Student: The target is acyl-CoA-binding protein.

Target sequence: MSLQEKFDQAAANVKNLKALPTYAQLLNLYAHFKQATVGDADPANRPGLLDLKGKAKFDAWHKLAGTSKEDAQKAYIEIVEGLIASIGLKE

Starting minibinder: DEEDEEDFYFSQFDRMRDELSDVEDARGPVRINRDMFDEMKENVEELREERRRGGGHHGHHRRRLERLKRAFRRFFDSFVEWVLDD

The two are predicted to dock like this:
């Protein structure tokens, strides 16, 4: 499978995990997914003061600035593989 | 068997309840679908009550377990979408 195909499969597998990952684990997946698909977060798009959810997601993504899309895809796949190993997939 | 599945879902609910109460605060970013979480809670409580009374392993108990599994999956899907969705 190509890197892109592995990335797409990893994203699908997150939805089929047997148990809920922690909020921190999901936020980390979000950040790597955005870095892999969009690239660096744009500080001009930082959510407003009252959007606490959006702020947390943006800050996590922004920490990955400078990571190539390819490296973010590889990291995302590794993170999902670790979750599958620890949690399992639903039947 | 059904008791092993029940123990899995009981432990996952207990973990989620404890973890989410630690991170969900009035000033934090985490919000959960309270109706779906409460549905899971009610199903856990009912199934624990049936097991404590020595309720049978048959149709009634199995239907409650399947109801819990559906409530869990609904909450799972809702929370994952809430975190991951732009």
């Amino acid at each position: 499978m190509s890197l892109q195909e592995k990335f797409d499969q990893a994203a699908a597998n997150v939805k089929n995990l047997k148990a809920l990952p922690t909020y921190a684990q999901l936020l980390n997946l979000y950040a790597h997914f955005k870095q892999a698909t969009v690239g660096d977060a744009d500080p001009a798009n930082r959510p407003g003061l009252l959007d606490l959810k959006g702020k947390a997601k943006f800050d996590a993504w922004h920490k990955l600035a400078g990571t190539s899309k390819e490296d973010a895809q590889k990291a995302y796949i590794e993170i999902v593989e670790g979750l599958i190993a620890s949690i399992g997939l639903k039947e | 068997d059904e008791e092993d599945e029940e123990d899995f879902y009981f432990s996952q609910f207990d973990r989620m309840r404890d973890e989410l109460s630690d991170v969900e605060d009035a000033r934090g970013p985490v919000r959960i679908n309270r109706d779906m979480f409460d549905e899971m809670k009610e199903n856990v409580e009912e199934l624990r009550e049936e097991r404590r009374r020595g309720g049978g392993h048959h149709g009634h108990h199995r239907r409650r377990l399947e109801r819990l599994k559906r409530a869990f999956r609904r909450f799972f899907d809702s929370f994952v979408e809430w975190v991951l969705d732009d």

Tutor: All structures and binding outcomes here are computed, not measured.

Student: The first step mutates the binder with Glu19Asp, Arg27Gln, Val83Met and Leu84Phe. What happens?

Tutor: It is predicted to bind better and becomes the template. On binder helix 3, Met83 keeps valine's contacts and also reaches the target's Leu27 and Lys57 side chain. Phe84 spreads across target Leu29, Tyr30 and Phe33, where leucine met only Tyr30. On helix 1, Asp19 and Gln27 each add a hydrogen bond to target Tyr23. Larger nonpolar side chains plausibly fill this greasy surface better, but the four mutations share the credit.

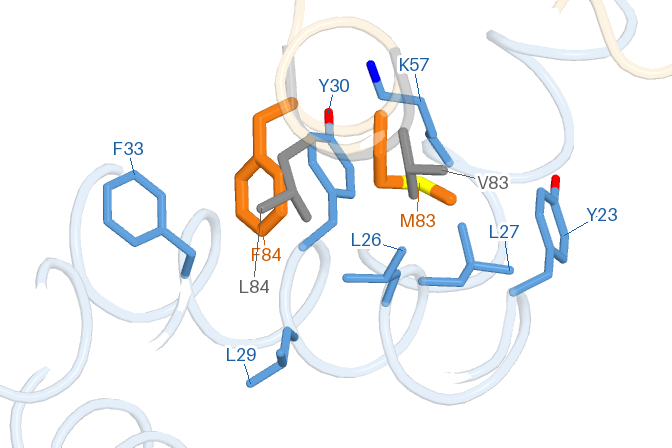
Val83Met and Leu84Phe near target Tyr23, Leu27, Tyr30 and Phe33, with old side chains gray, new ones orange and target residues blue. Dashes in these pictures mark polar contacts in a single prediction; some don't hold up in repeat predictions, and the text doesn't count them.

Student: What about Gln27Lys, Phe72Lys, Arg73Ala and Phe76Leu?

Tutor: Predicted affinity falls sharply, and no reliable complex emerges. In the template, Phe72, Arg73 and Phe76 on helix 3 hold the target's Lys15 to Leu20 stretch through packing and backbone hydrogen bonds. Replacing all three may undo that grip.

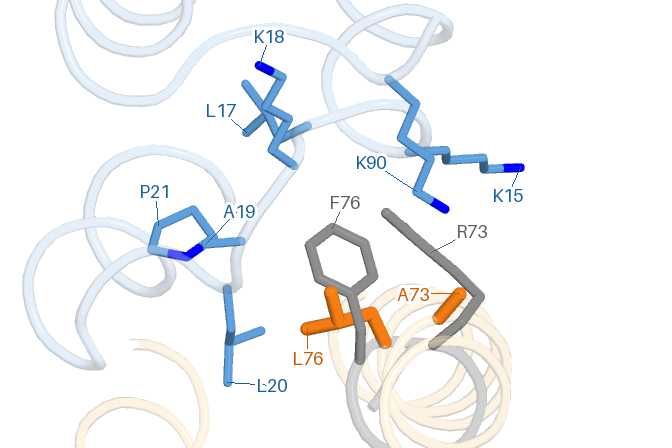
Phe76Leu and Arg73Ala beside target Lys15, Leu17, Ala19 and Leu20.

Student: And Phe75Leu with Asp85Asn?

Tutor: The pair is inferior by the score. Phe75 only grazes target Leu20, and leucine makes no lasting contact. Asn85, in the binder's tail, keeps the backbone hydrogen bond to target Lys57. Losing a negative charge near that lysine may matter, though the contacts barely change.

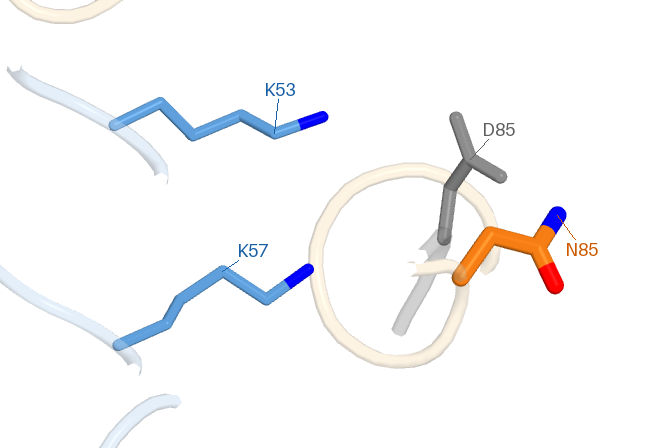
Asp85Asn near target Lys53 and Lys57.

Student: How do Val23Ser, Phe76Gln, Met83Leu and Asp85Gly fare?

Tutor: They are predicted to be very damaging, leaving the binder's placement uncertain. The template's Val23 and Met83 both rest on target Tyr23, while Phe76 covers target Ala19 and Leu20. Nonpolar packing is probably weakened in several places at once.

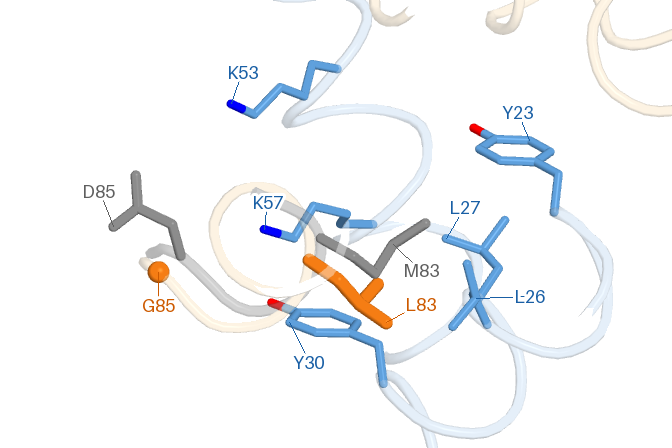
Met83Leu and Asp85Gly near target Tyr23, Leu26 and Lys57.

Student: Suppose we take Phe8Ile, Arg31Glu, Phe84Leu and Asp85Glu.

Tutor: That design is predicted to bind much worse. Leu84 gives up the ring's contacts with target Leu29, Tyr30 and Phe33, and Ile8 loses target Lys18. Glu31, in a binder loop, removes a like-charge pairing with target Lys53, and Glu85 keeps its backbone bond. The vacated aromatic patch is my main suspect.

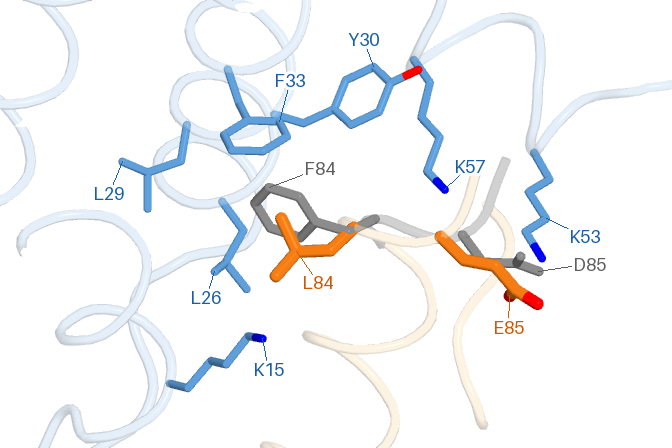
Phe84Leu and Asp85Glu near target Leu29, Tyr30, Phe33 and Lys57.

Student: What do Phe76Tyr and Phe84Tyr do?

Tutor: Predicted affinity drops steeply, although each merely adds a hydroxyl. Tyr76 hydrogen-bonds to the target backbone at Val14 and Leu17, but the binder's Arg73 loses its own bond to Leu17. Tyr84 retains only target Tyr30. One or both sites seem to accommodate a polar tip poorly.

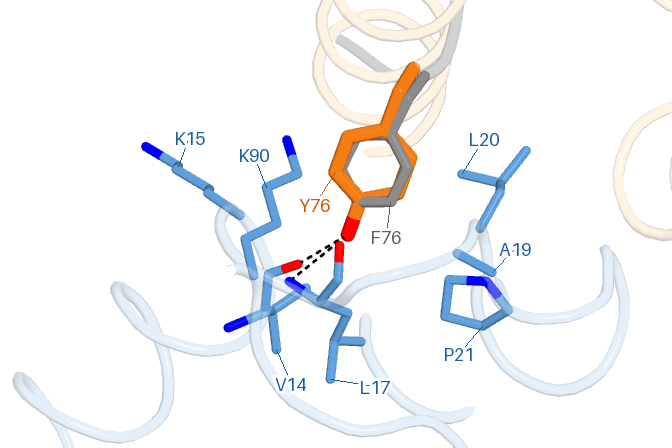
Phe76Tyr beside target Val14, Lys15, Leu17 and Leu20.

Student: How about Phe8Leu, Arg15Lys, Phe79Leu and Asp86Glu?

Tutor: By the score, this is far inferior. Lys15 on binder helix 1 loses arginine's hydrogen bond to the target's Leu20 backbone. Leu79 trades target Leu20 for Tyr23, and Leu8 shifts from target Lys18 to Ala19. At the binder's tip, Glu86 keeps the salt bridge to target Lys34 but loses the one to Lys57. These losses may add up.

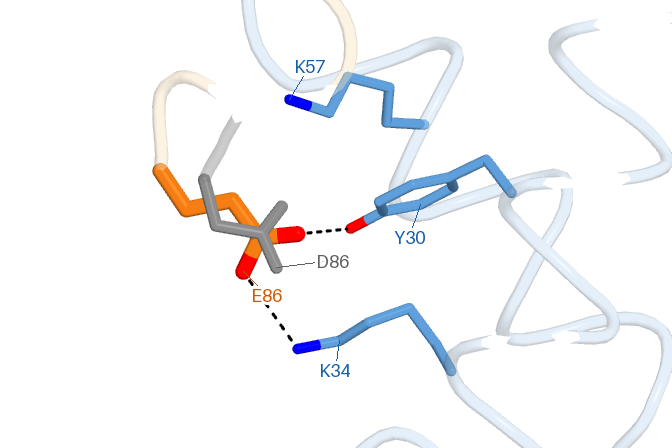
Asp86Glu with target Tyr30, Lys34 and Lys57.

Student: And Phe72Leu, Phe76Leu, Met83Lys and Phe84Pro?

Tutor: The set is predicted to be severely damaging, with no dependable docking. Three rings that lay against the target disappear, a charge replaces the methionine beside target Leu26 and Leu27, and proline probably distorts the end of helix 3.

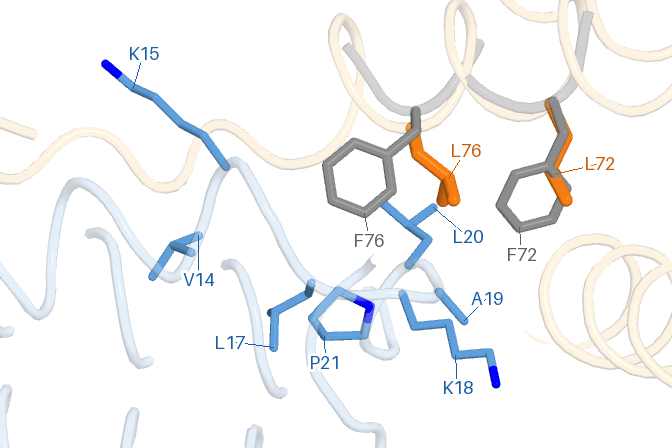
Phe76Leu and Phe72Leu, laid onto the template's pose, near target Leu17, Ala19 and Leu20.

Student: What comes of Ala26Val with Phe76Gln?

Tutor: It is predicted to bind far worse. Binder position 26 has no stable target contact either way. Gln76 keeps only Leu20 of the ring's target partners, and binder Arg73 loses its bond to target Leu17. That points toward the missing ring.

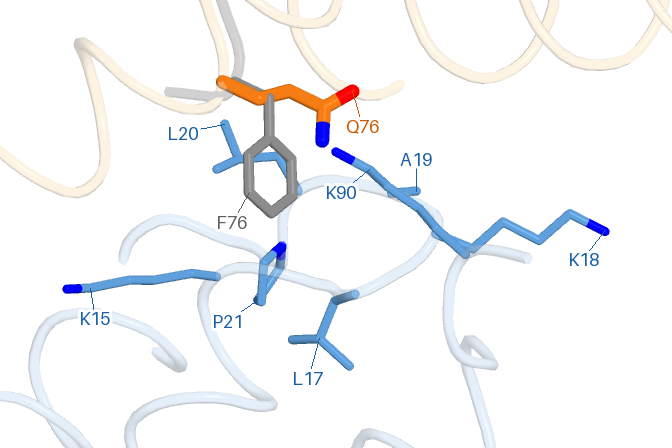
Phe76Gln near target Lys15, Leu17, Ala19 and Leu20.

Student: What about Phe8Leu with Phe72Tyr?

Tutor: This pair is predicted to be advantageous and becomes the new template. Tyr72 still lies against target Ala19 and adds a hydrogen bond to the Leu20 backbone. Leu8 lets go of target Lys18. The hydroxyl is the likelier help, since a loop can expose backbone groups to bond with, but neither mutation appears alone.

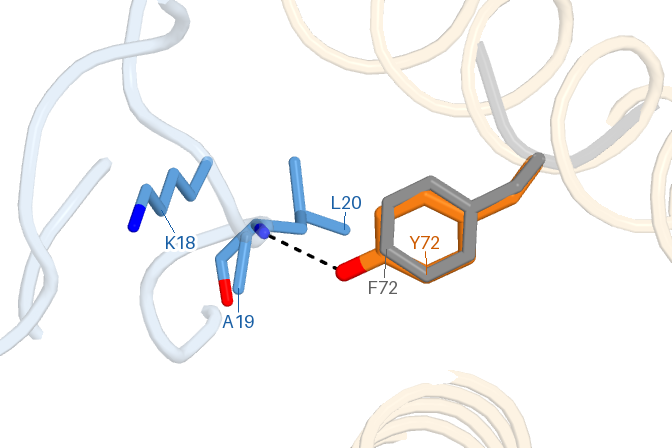
Phe72Tyr beside target Lys18, Ala19 and Leu20.

Student: From there, Asp25Val and Asp85Gly?

Tutor: Predicted affinity falls a long way. Binder position 25 stays clear of the target, but Gly85 loses the backbone bond to target Lys57, and binder Trp82 slips off target Tyr23. Glycine's flexibility may loosen the tail. Both mutations also remove negative charge, which could matter against a lysine-rich site.

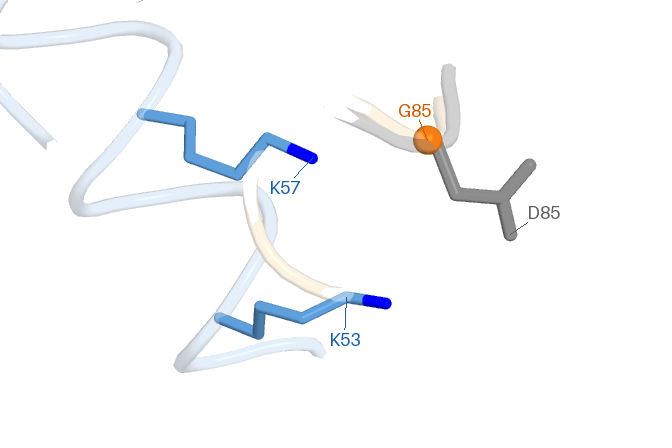
Asp85Gly near target Lys53 and Lys57.

Student: And Asp25Val paired with Phe76Gln?

Tutor: That is much inferior by the score. Val25 again finds no partner. Gln76 hydrogen-bonds to the target's Leu17 backbone and Lys90, but stops packing against Lys15, Leu17 and Ala19, while binder Arg73 loses both backbone bonds. The new polar contacts apparently cannot make up for this.

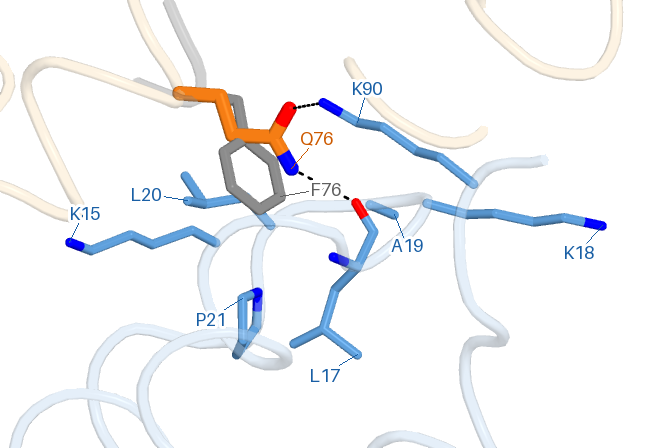
Phe76Gln with target Leu17, Leu20 and Lys90.

Student: What happens with Asp4Ala and Asp19Glu?

Tutor: The design is predicted to bind much worse. Binder position 4 has no regular target contact before or after. Glu19 keeps aspartate's contacts and adds packing on target Tyr23, which binder Phe79 stops touching. The contacts do not explain so large a drop.

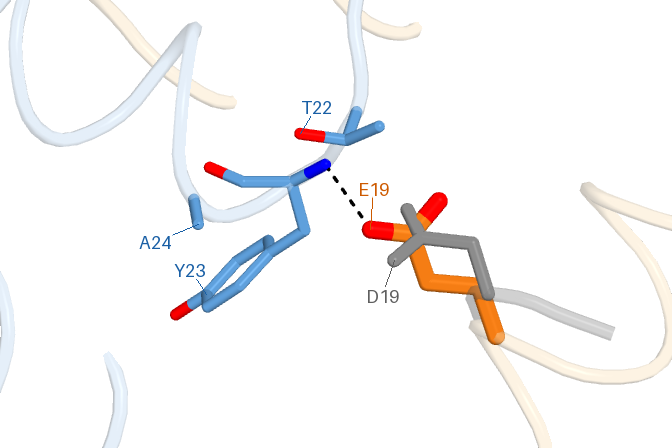
Asp19Glu beside target Thr22, Tyr23 and Ala24.

Student: Consider Gln27Met, Phe75Val, Phe76Leu and Phe84Ile.

Tutor: Predicted affinity plunges, and no trustworthy binding mode is found. Gln27 and Phe75 only brush the target in this template, so I suspect the loss of the extensively packed rings at binder positions 76 and 84.

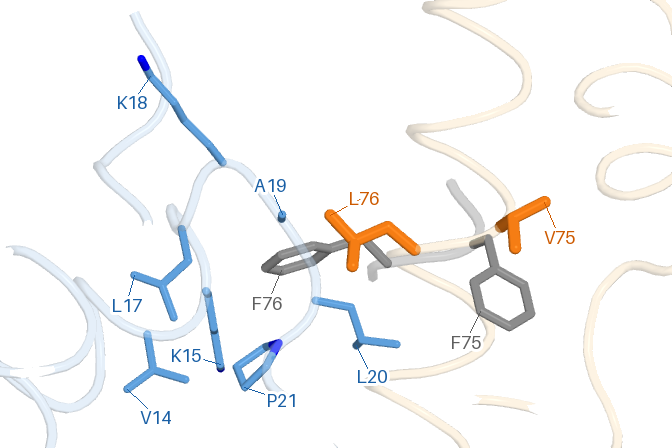
Phe76Leu and Phe75Val near target Leu17, Ala19 and Leu20.

Student: And Asp19Glu, Gln27Tyr, Phe76Met and Asp86Glu?

Tutor: These are predicted to be highly damaging, and the complex is again poorly defined. Flexible methionine may not replace a flat ring against the target's Lys15 to Leu20 stretch, though the other mutations could contribute.

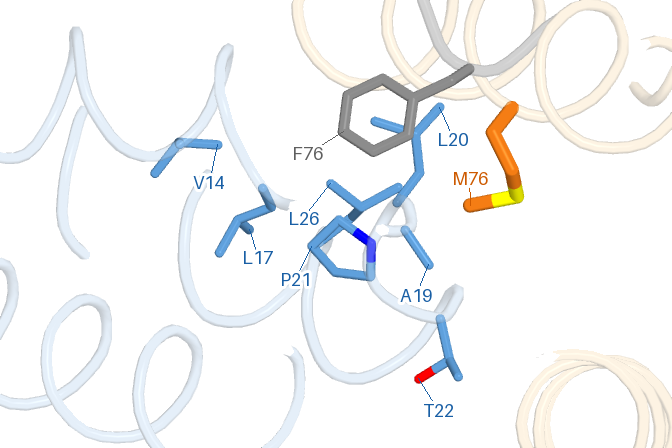
Phe76Met near target Leu17, Ala19 and Leu20.

Student: How does Glu5Asp with Phe76Gln do?

Tutor: It is predicted to bind far worse, despite new salt bridges from binder Asp5 to target Lys18 and binder Asp85 to target Lys53. Gln76 bonds to the target's Leu17 backbone but packs only on Leu20, and binder Arg73 again loses its backbone bonds. Gln76 fares badly with every partner mutation, suggesting that the ring both packs and supports Arg73.

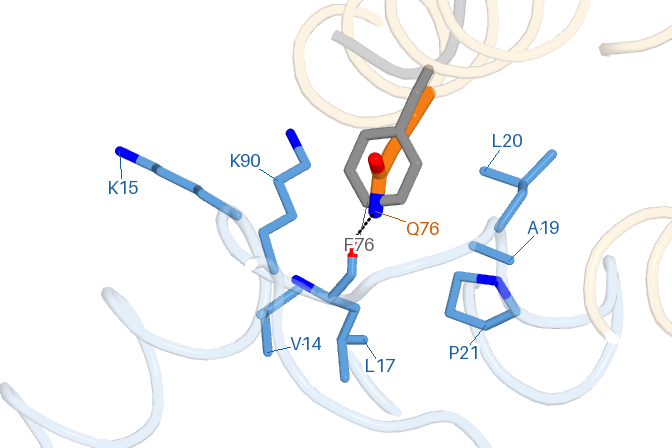
Phe76Gln near target Lys15, Leu17 and Leu20.

Student: What about Asp19Glu with Phe79Tyr?

Tutor: The variant is inferior by the score. On helix 3, Tyr79 keeps target Leu20 and Leu26 but loses Tyr23, which binder Glu19 now leans on. The same exchange occurs with Asp4Ala and Asp19Glu, so the longer acid may be responsible rather than the hydroxyl.

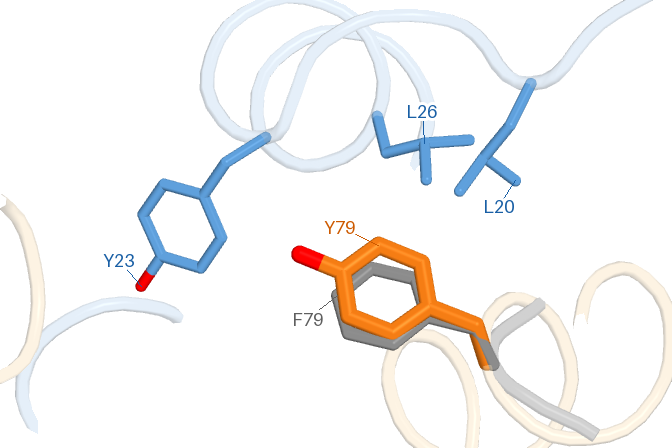
Phe79Tyr with target Leu20, Tyr23 and Leu26.

Student: Which design comes out best overall?

Tutor: The template carrying Phe8Leu, Glu19Asp, Arg27Gln, Phe72Tyr, Val83Met and Leu84Phe. It is predicted to bind far better than the start, with a confidently modelled interface.

Final sequence: DEEDEEDLYFSQFDRMRDDLSDVEDAQGPVRINRDMFDEMKENVEELREERRRGGGHHGHHRRRLERLKRAYRRFFDSFVEWMFDD

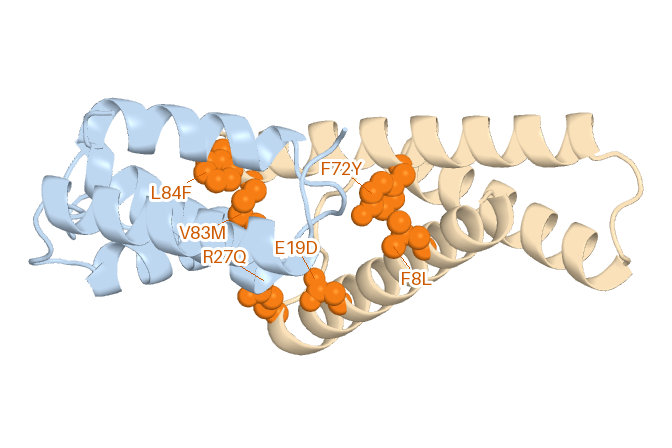
The final complex, with the target pale blue, the binder pale orange and side chains that differ from the start as orange spheres.

Student: So what does this target want from a binder?

Tutor: The predictions favor a nonpolar helix 3 face with a few well-placed hydrogen bonds, though mutations always come in groups, so individual roles are inferred. Against the target's Lys15 to Leu20 stretch, they favor phenylalanine at binder position 76, with Tyr72 and Arg73 bonding to the target backbone. Binder Phe79, Trp82 and Met83 gather around target Tyr23, and Phe84 covers target Leu29, Tyr30 and Phe33. A short acid suits binder position 19, by the target's Tyr23 backbone, and aspartate suits position 85, near target Lys57.

They disfavor smaller, more flexible or more polar replacements for the binder's Phe76 and Phe84, even tyrosine, along with glutamate at 19 and glycine at 85. Extra hydrogen bonds or salt bridges are not predicted to compensate for lost aromatic packing.